The target was a bacterial phage-related protein.

Target sequence: MMKILCFPAAEGGAAPMVHFLGQLSGKLAESIKKKLIAFSTQETIYSSSSLKILKPTIWGYKGTIYKLRVDCGAQSARVLFTLSRSNDLVVLHAFLKKTRKTPPKEAEIAIRHLAALNAGADPVPLFPHDT

Starting minibinder: LYHYYQQRINEFFDLLFELIALLEGEDARRARRRIRRIRRRARRLLREILRFLRRNGLQFEGDNSDYRRLLA

All structures and outcomes reflect how a prediction model saw the interface, and none was measured in a laboratory.

The Q6S variant scored about level with the starting design, which remained the working design. In the binder's first helix, Q6 had hydrogen-bonded to target T64 and Y66, whereas the shorter serine only grazed target Y66 and L83. Those hydrogen bonds appeared dispensable in this background.

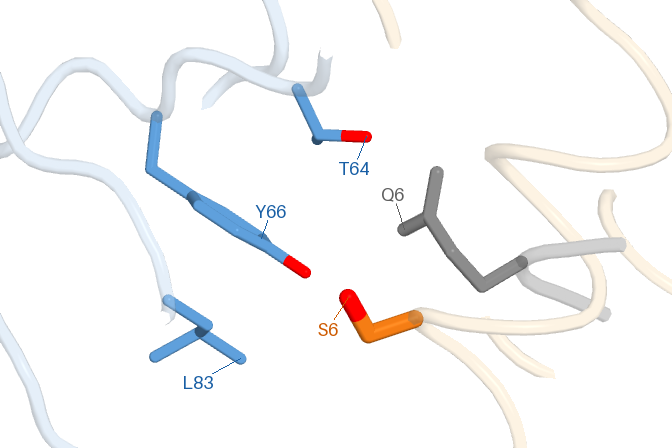
Q6S beside target T64, Y66 and L83, with the old side chain in gray, the new one in orange and target residues in blue. Here and below, any dashes link polar atoms that lie close in one sampled model; the text counts only contacts that most of the models share.

E61D left predicted affinity essentially unchanged and was not kept. In the binder's loop, aspartate retained the backbone hydrogen bond with target I53, the packing against L54 and the salt bridge to K67. It lost the hydrogen bond to target T102 and added contact with K52, suggesting that either acidic side chain could serve here.

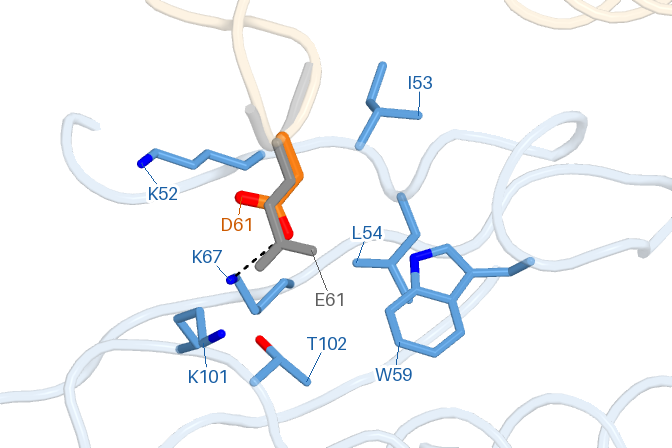
E61D with target K52, I53, L54, K67 and T102.

F17L was predicted to impair binding and was discarded. The phenylalanine, on the binder's first helix, had rested against target P56, T57 and K62. The variant could not be placed reliably, but a smaller, branched side chain may cover the proline ring and the lysine's hydrocarbon stem less well.

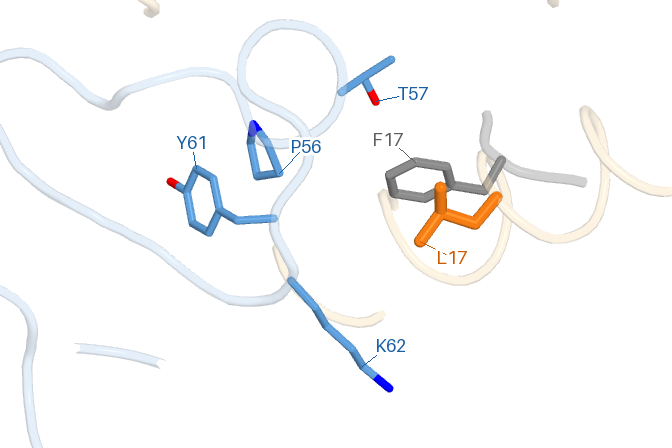
F17L near target P56, T57 and K62.

N56L+N64W scored below the working design. N56, in the binder's second helix, had only brushed target Y46 and S47, and binder loop residue N64 had done the same with target K55. With no dependable model of the new complex, these marginal contacts did not explain the loss or show which hydrophobic replacement caused it.

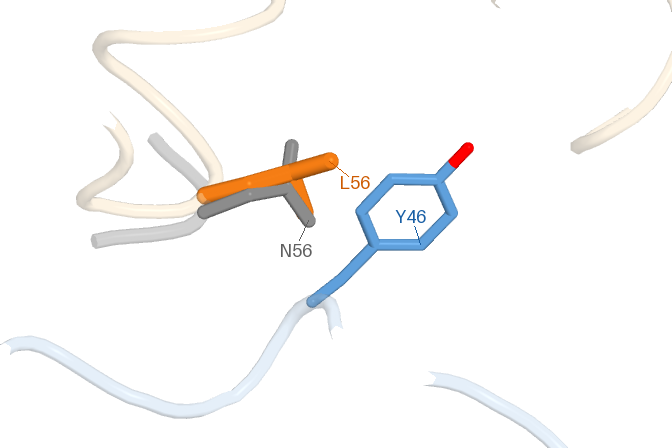
N56L next to target Y46.

L16Q made no appreciable difference to predicted binding, so leucine stayed. Both side chains lay against target T57 from the first helix, plausibly because threonine can accommodate polar and nonpolar neighbors. The hydrogen bond from binder Y67 to target T57 disappeared without evident cost.

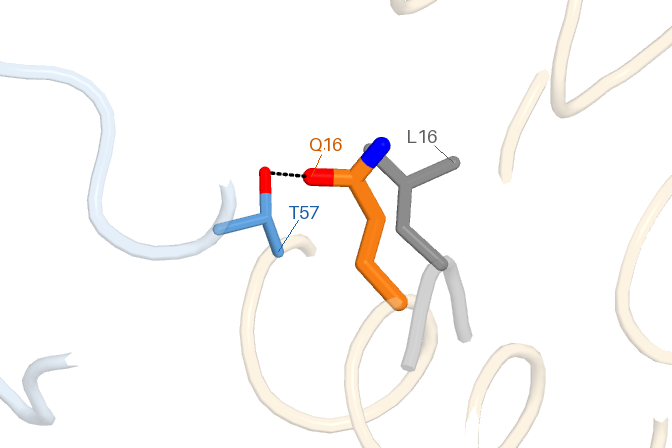
L16Q alongside target T57.

With G57T, predicted affinity decreased sharply. This binder loop glycine had made only glancing contact with target S48, S49 and L51, and the variant's binding position was uncertain. Glycine may have allowed a backbone turn or a close approach that a β-branched threonine could not.

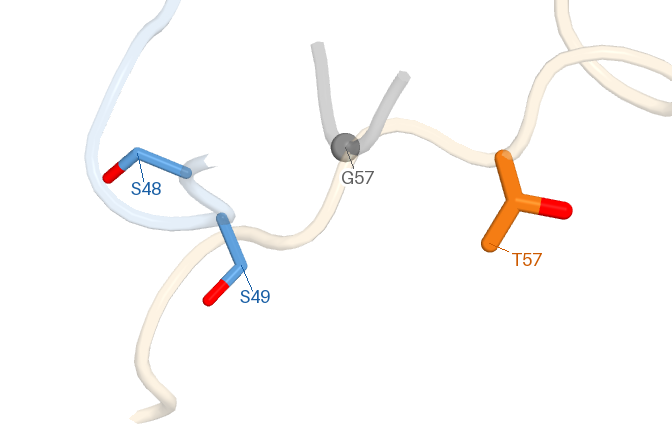
G57T laid onto the earlier design's pose, with target S48 and S49.

The F60L variant scored below the working design. F60 had extended from the binder's loop to lie against target I53 and K55. No trustworthy arrangement emerged for leucine, so hydrophobic character alone seemed insufficient at this site.

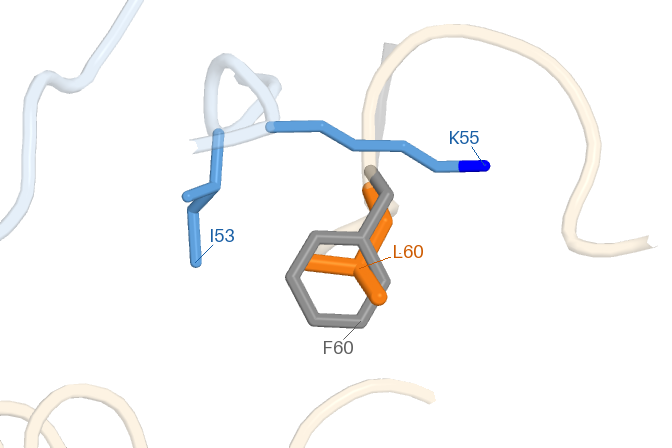
F60L with target I53 and K55.

F60W was predicted to impair binding as well, and phenylalanine was retained. Tryptophan preserved aromatic character, but its contacts could not be modelled with confidence. Since both a smaller and a larger residue fared worse, the surface at target I53 and K55 probably suited the size and shape of a phenyl ring.

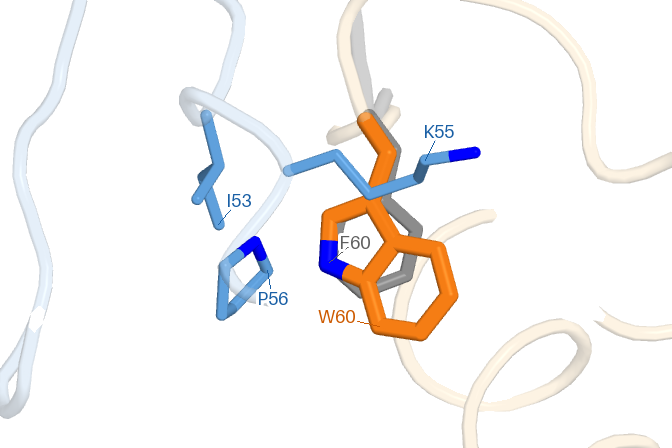
F60W with target I53, K55 and P56.

L58F+E61N scored far below the working design. In the binder's loop, L58 had nestled against target L51 and Y66, while E61 had formed the salt bridge to target K67. The variant had no reliable placement. Crowding by the ring or loss of the negative charge could have been responsible, but the two were not separated.

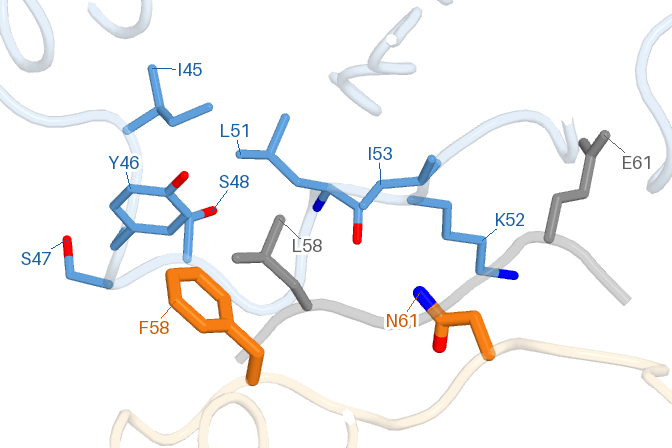
L58F+E61N laid onto the earlier design's pose, with target residues including Y46, L51, K52 and I53.

Y67L was predicted to improve binding greatly, and this variant became the working design. In the binder's third helix, leucine kept the packing against target K55 and gave up the tyrosine's hydrogen bond to T57. Elsewhere, binder Y2 gained contact with target F39 and Q42, and binder Q6 exchanged its hydrogen bond to target T64 for one to the backbone of L83. The smaller side chain may have let the whole binder settle more favorably while still covering the lysine's stem.

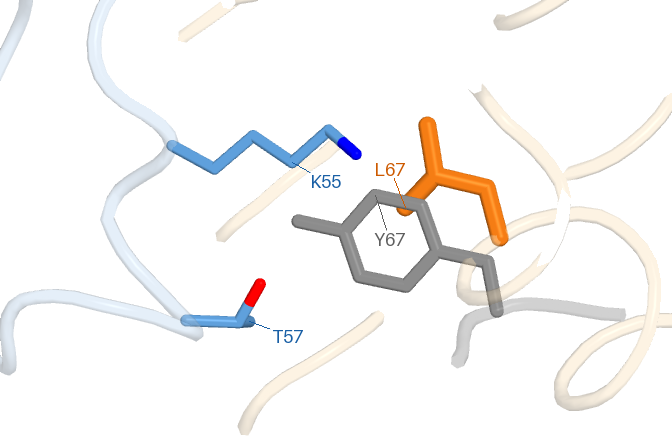
Y67L beside target K55 and T57.

L1I+N64D caused a large decrease in predicted affinity and was dropped. Binder position 1 shifted its faint contact from target Q42 to E43, and position 64 lost its light touch on target K55. Also lost were the packing of binder Y2 against target Q42 and a backbone hydrogen bond between binder Q59 and target L51. These indirect changes may have mattered, though neither substitution could be singled out.

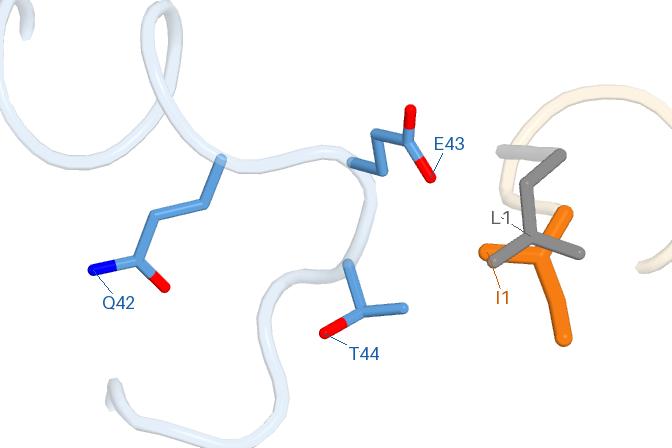
L1I near target Q42, E43 and T44.

Y2F+H3Y scored above the working design, and both first-helix substitutions were carried forward with Y67L. Binder F2 kept the contacts with hydrophobic target residues F39 and L83 but lost polar Q42. Binder Y3 retained the histidine's contacts with target R85 and N87 and also reached L83 and S84. A better nonpolar match or broader coverage of this target strand could account for the gain; neither substitution was tested alone.

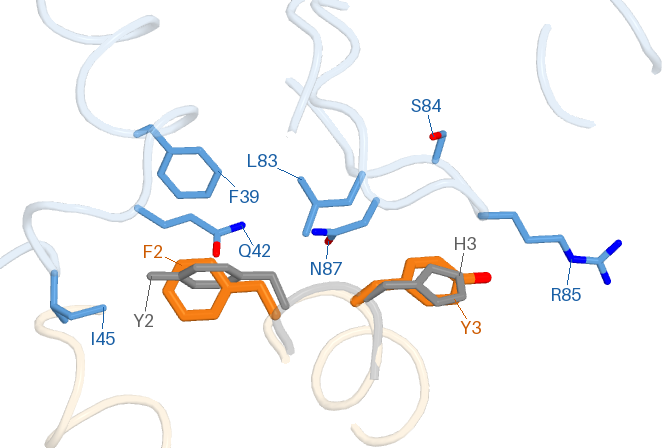
Y2F+H3Y among target F39, Q42, L83, S84, R85 and N87.

F17H+F60Y was predicted to impair binding severely and was rejected. Binder F17 had covered target P56, T57 and K62, and binder F60 had covered target I53 and K55. The new complex was too uncertain to interpret. Both replacements added polarity to apparently nonpolar contacts, and the result fitted the earlier sensitivity of these positions without revealing the share of each.

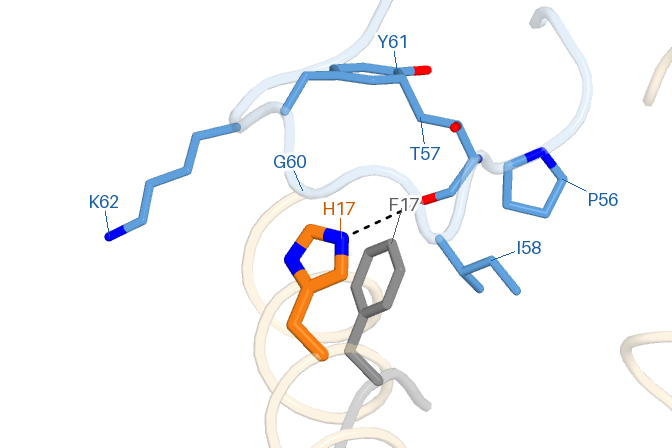
F17H near target P56, T57 and K62.

With L16H, predicted affinity decreased, and leucine again stayed. Histidine still met target T57, but binder F17 lost its packing against target K62, as did binder D66 against target K55, while binder N64 gained a hydrogen bond to that same K55. Because glutamine had been tolerated in an earlier background, the rigid ring seemed a likelier cause than polarity.

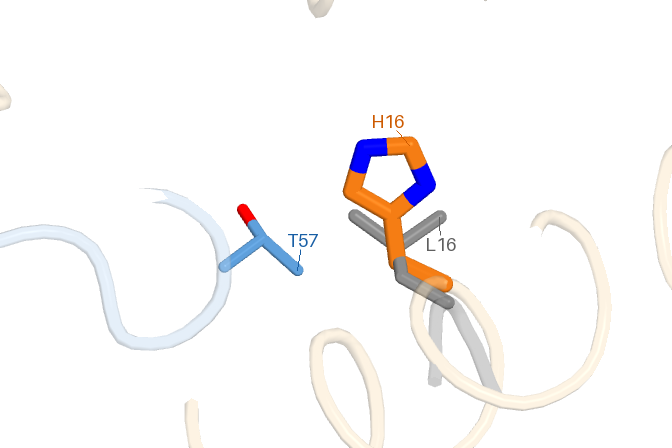
L16H alongside target T57.

Q59S scored on a par with the working design and was not adopted. Both binder loop residues formed backbone hydrogen bonds with target L51 and I53, and serine replaced packing against target K52 with a hydrogen bond. New contacts from binder F2 to target I45 and from binder L53 to target I53 brought no net benefit. The position probably contributed mainly through its backbone.

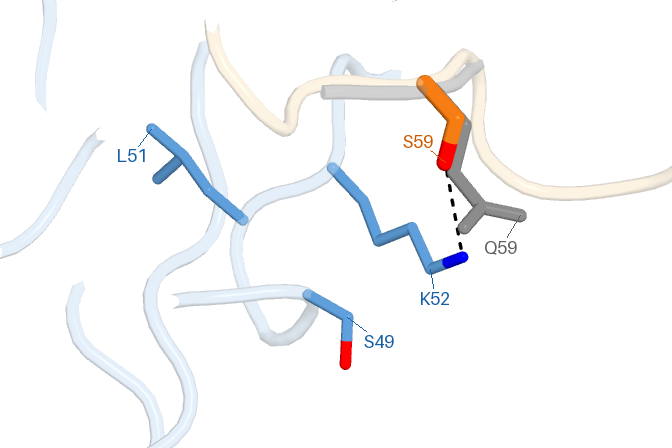
Q59S with target S49, L51 and K52.

L1D increased predicted affinity and was incorporated into the working design. The binder's N-terminal leucine had made no consistent contact with the target. Aspartate lay against target N87, and the backbone of binder F2 gained a hydrogen bond to that residue. A short polar side chain plausibly suited the asparagine better, and aspartate may also have stabilized the start of the first helix.

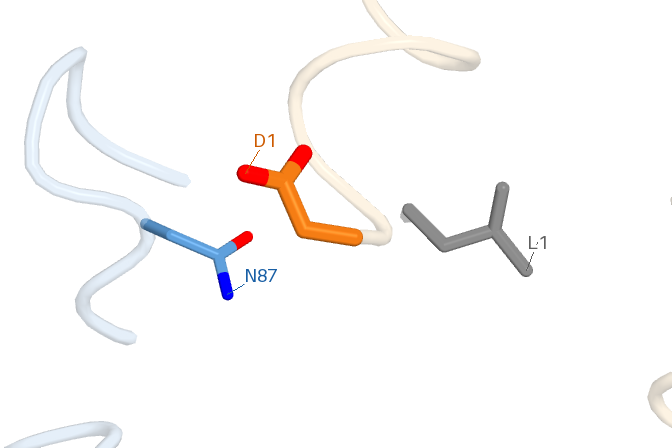
L1D next to target N87.

The best design overall was L1D+Y2F+H3Y+Y67L, which scored far above the starting design and had a confidently predicted interface.

Final sequence: DFYYYQQRINEFFDLLFELIALLEGEDARRARRRIRRIRRRARRLLREILRFLRRNGLQFEGDNSDLRRLLA

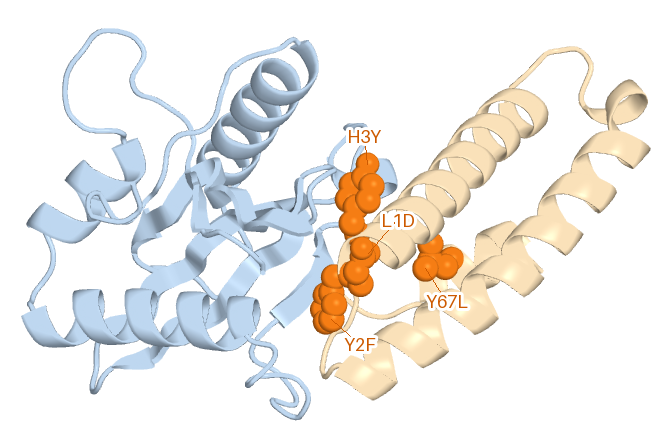
The final complex, with the target in pale blue, the binder in pale orange and side chains that differ from the start as orange spheres.

Taken together, the predictions favored a binder that laid its first helix across the target and paired a loop with the target strand from L51 to L54. At the binder's N-terminus, they favored aspartate at position 1 beside target N87, followed by the F2 and Y3 pair against target F39 and the strand around L83. Farther along, they favored phenylalanine at binder position 17 over target P56, T57 and K62. Binder F13 against the same patch and the salt bridge from binder D14 to target K62 were also part of the interface but were never varied.

In the binder's loop, the predictions favored glycine at 57 and phenylalanine at 60, with positions 59 and 61 supplying backbone hydrogen bonds. Glutamine or serine served at 59, and either acidic residue at 61 reached target K67. At binder position 67, leucine against target K55 was strongly preferred to tyrosine, despite the lost hydrogen bond. The changes to avoid in the binder were replacing F17 or F60, putting threonine at 57 and putting histidine at 16, along with N56L+N64W, L58F+E61N and L1I+N64D, whose predicted penalties were established only as pairs.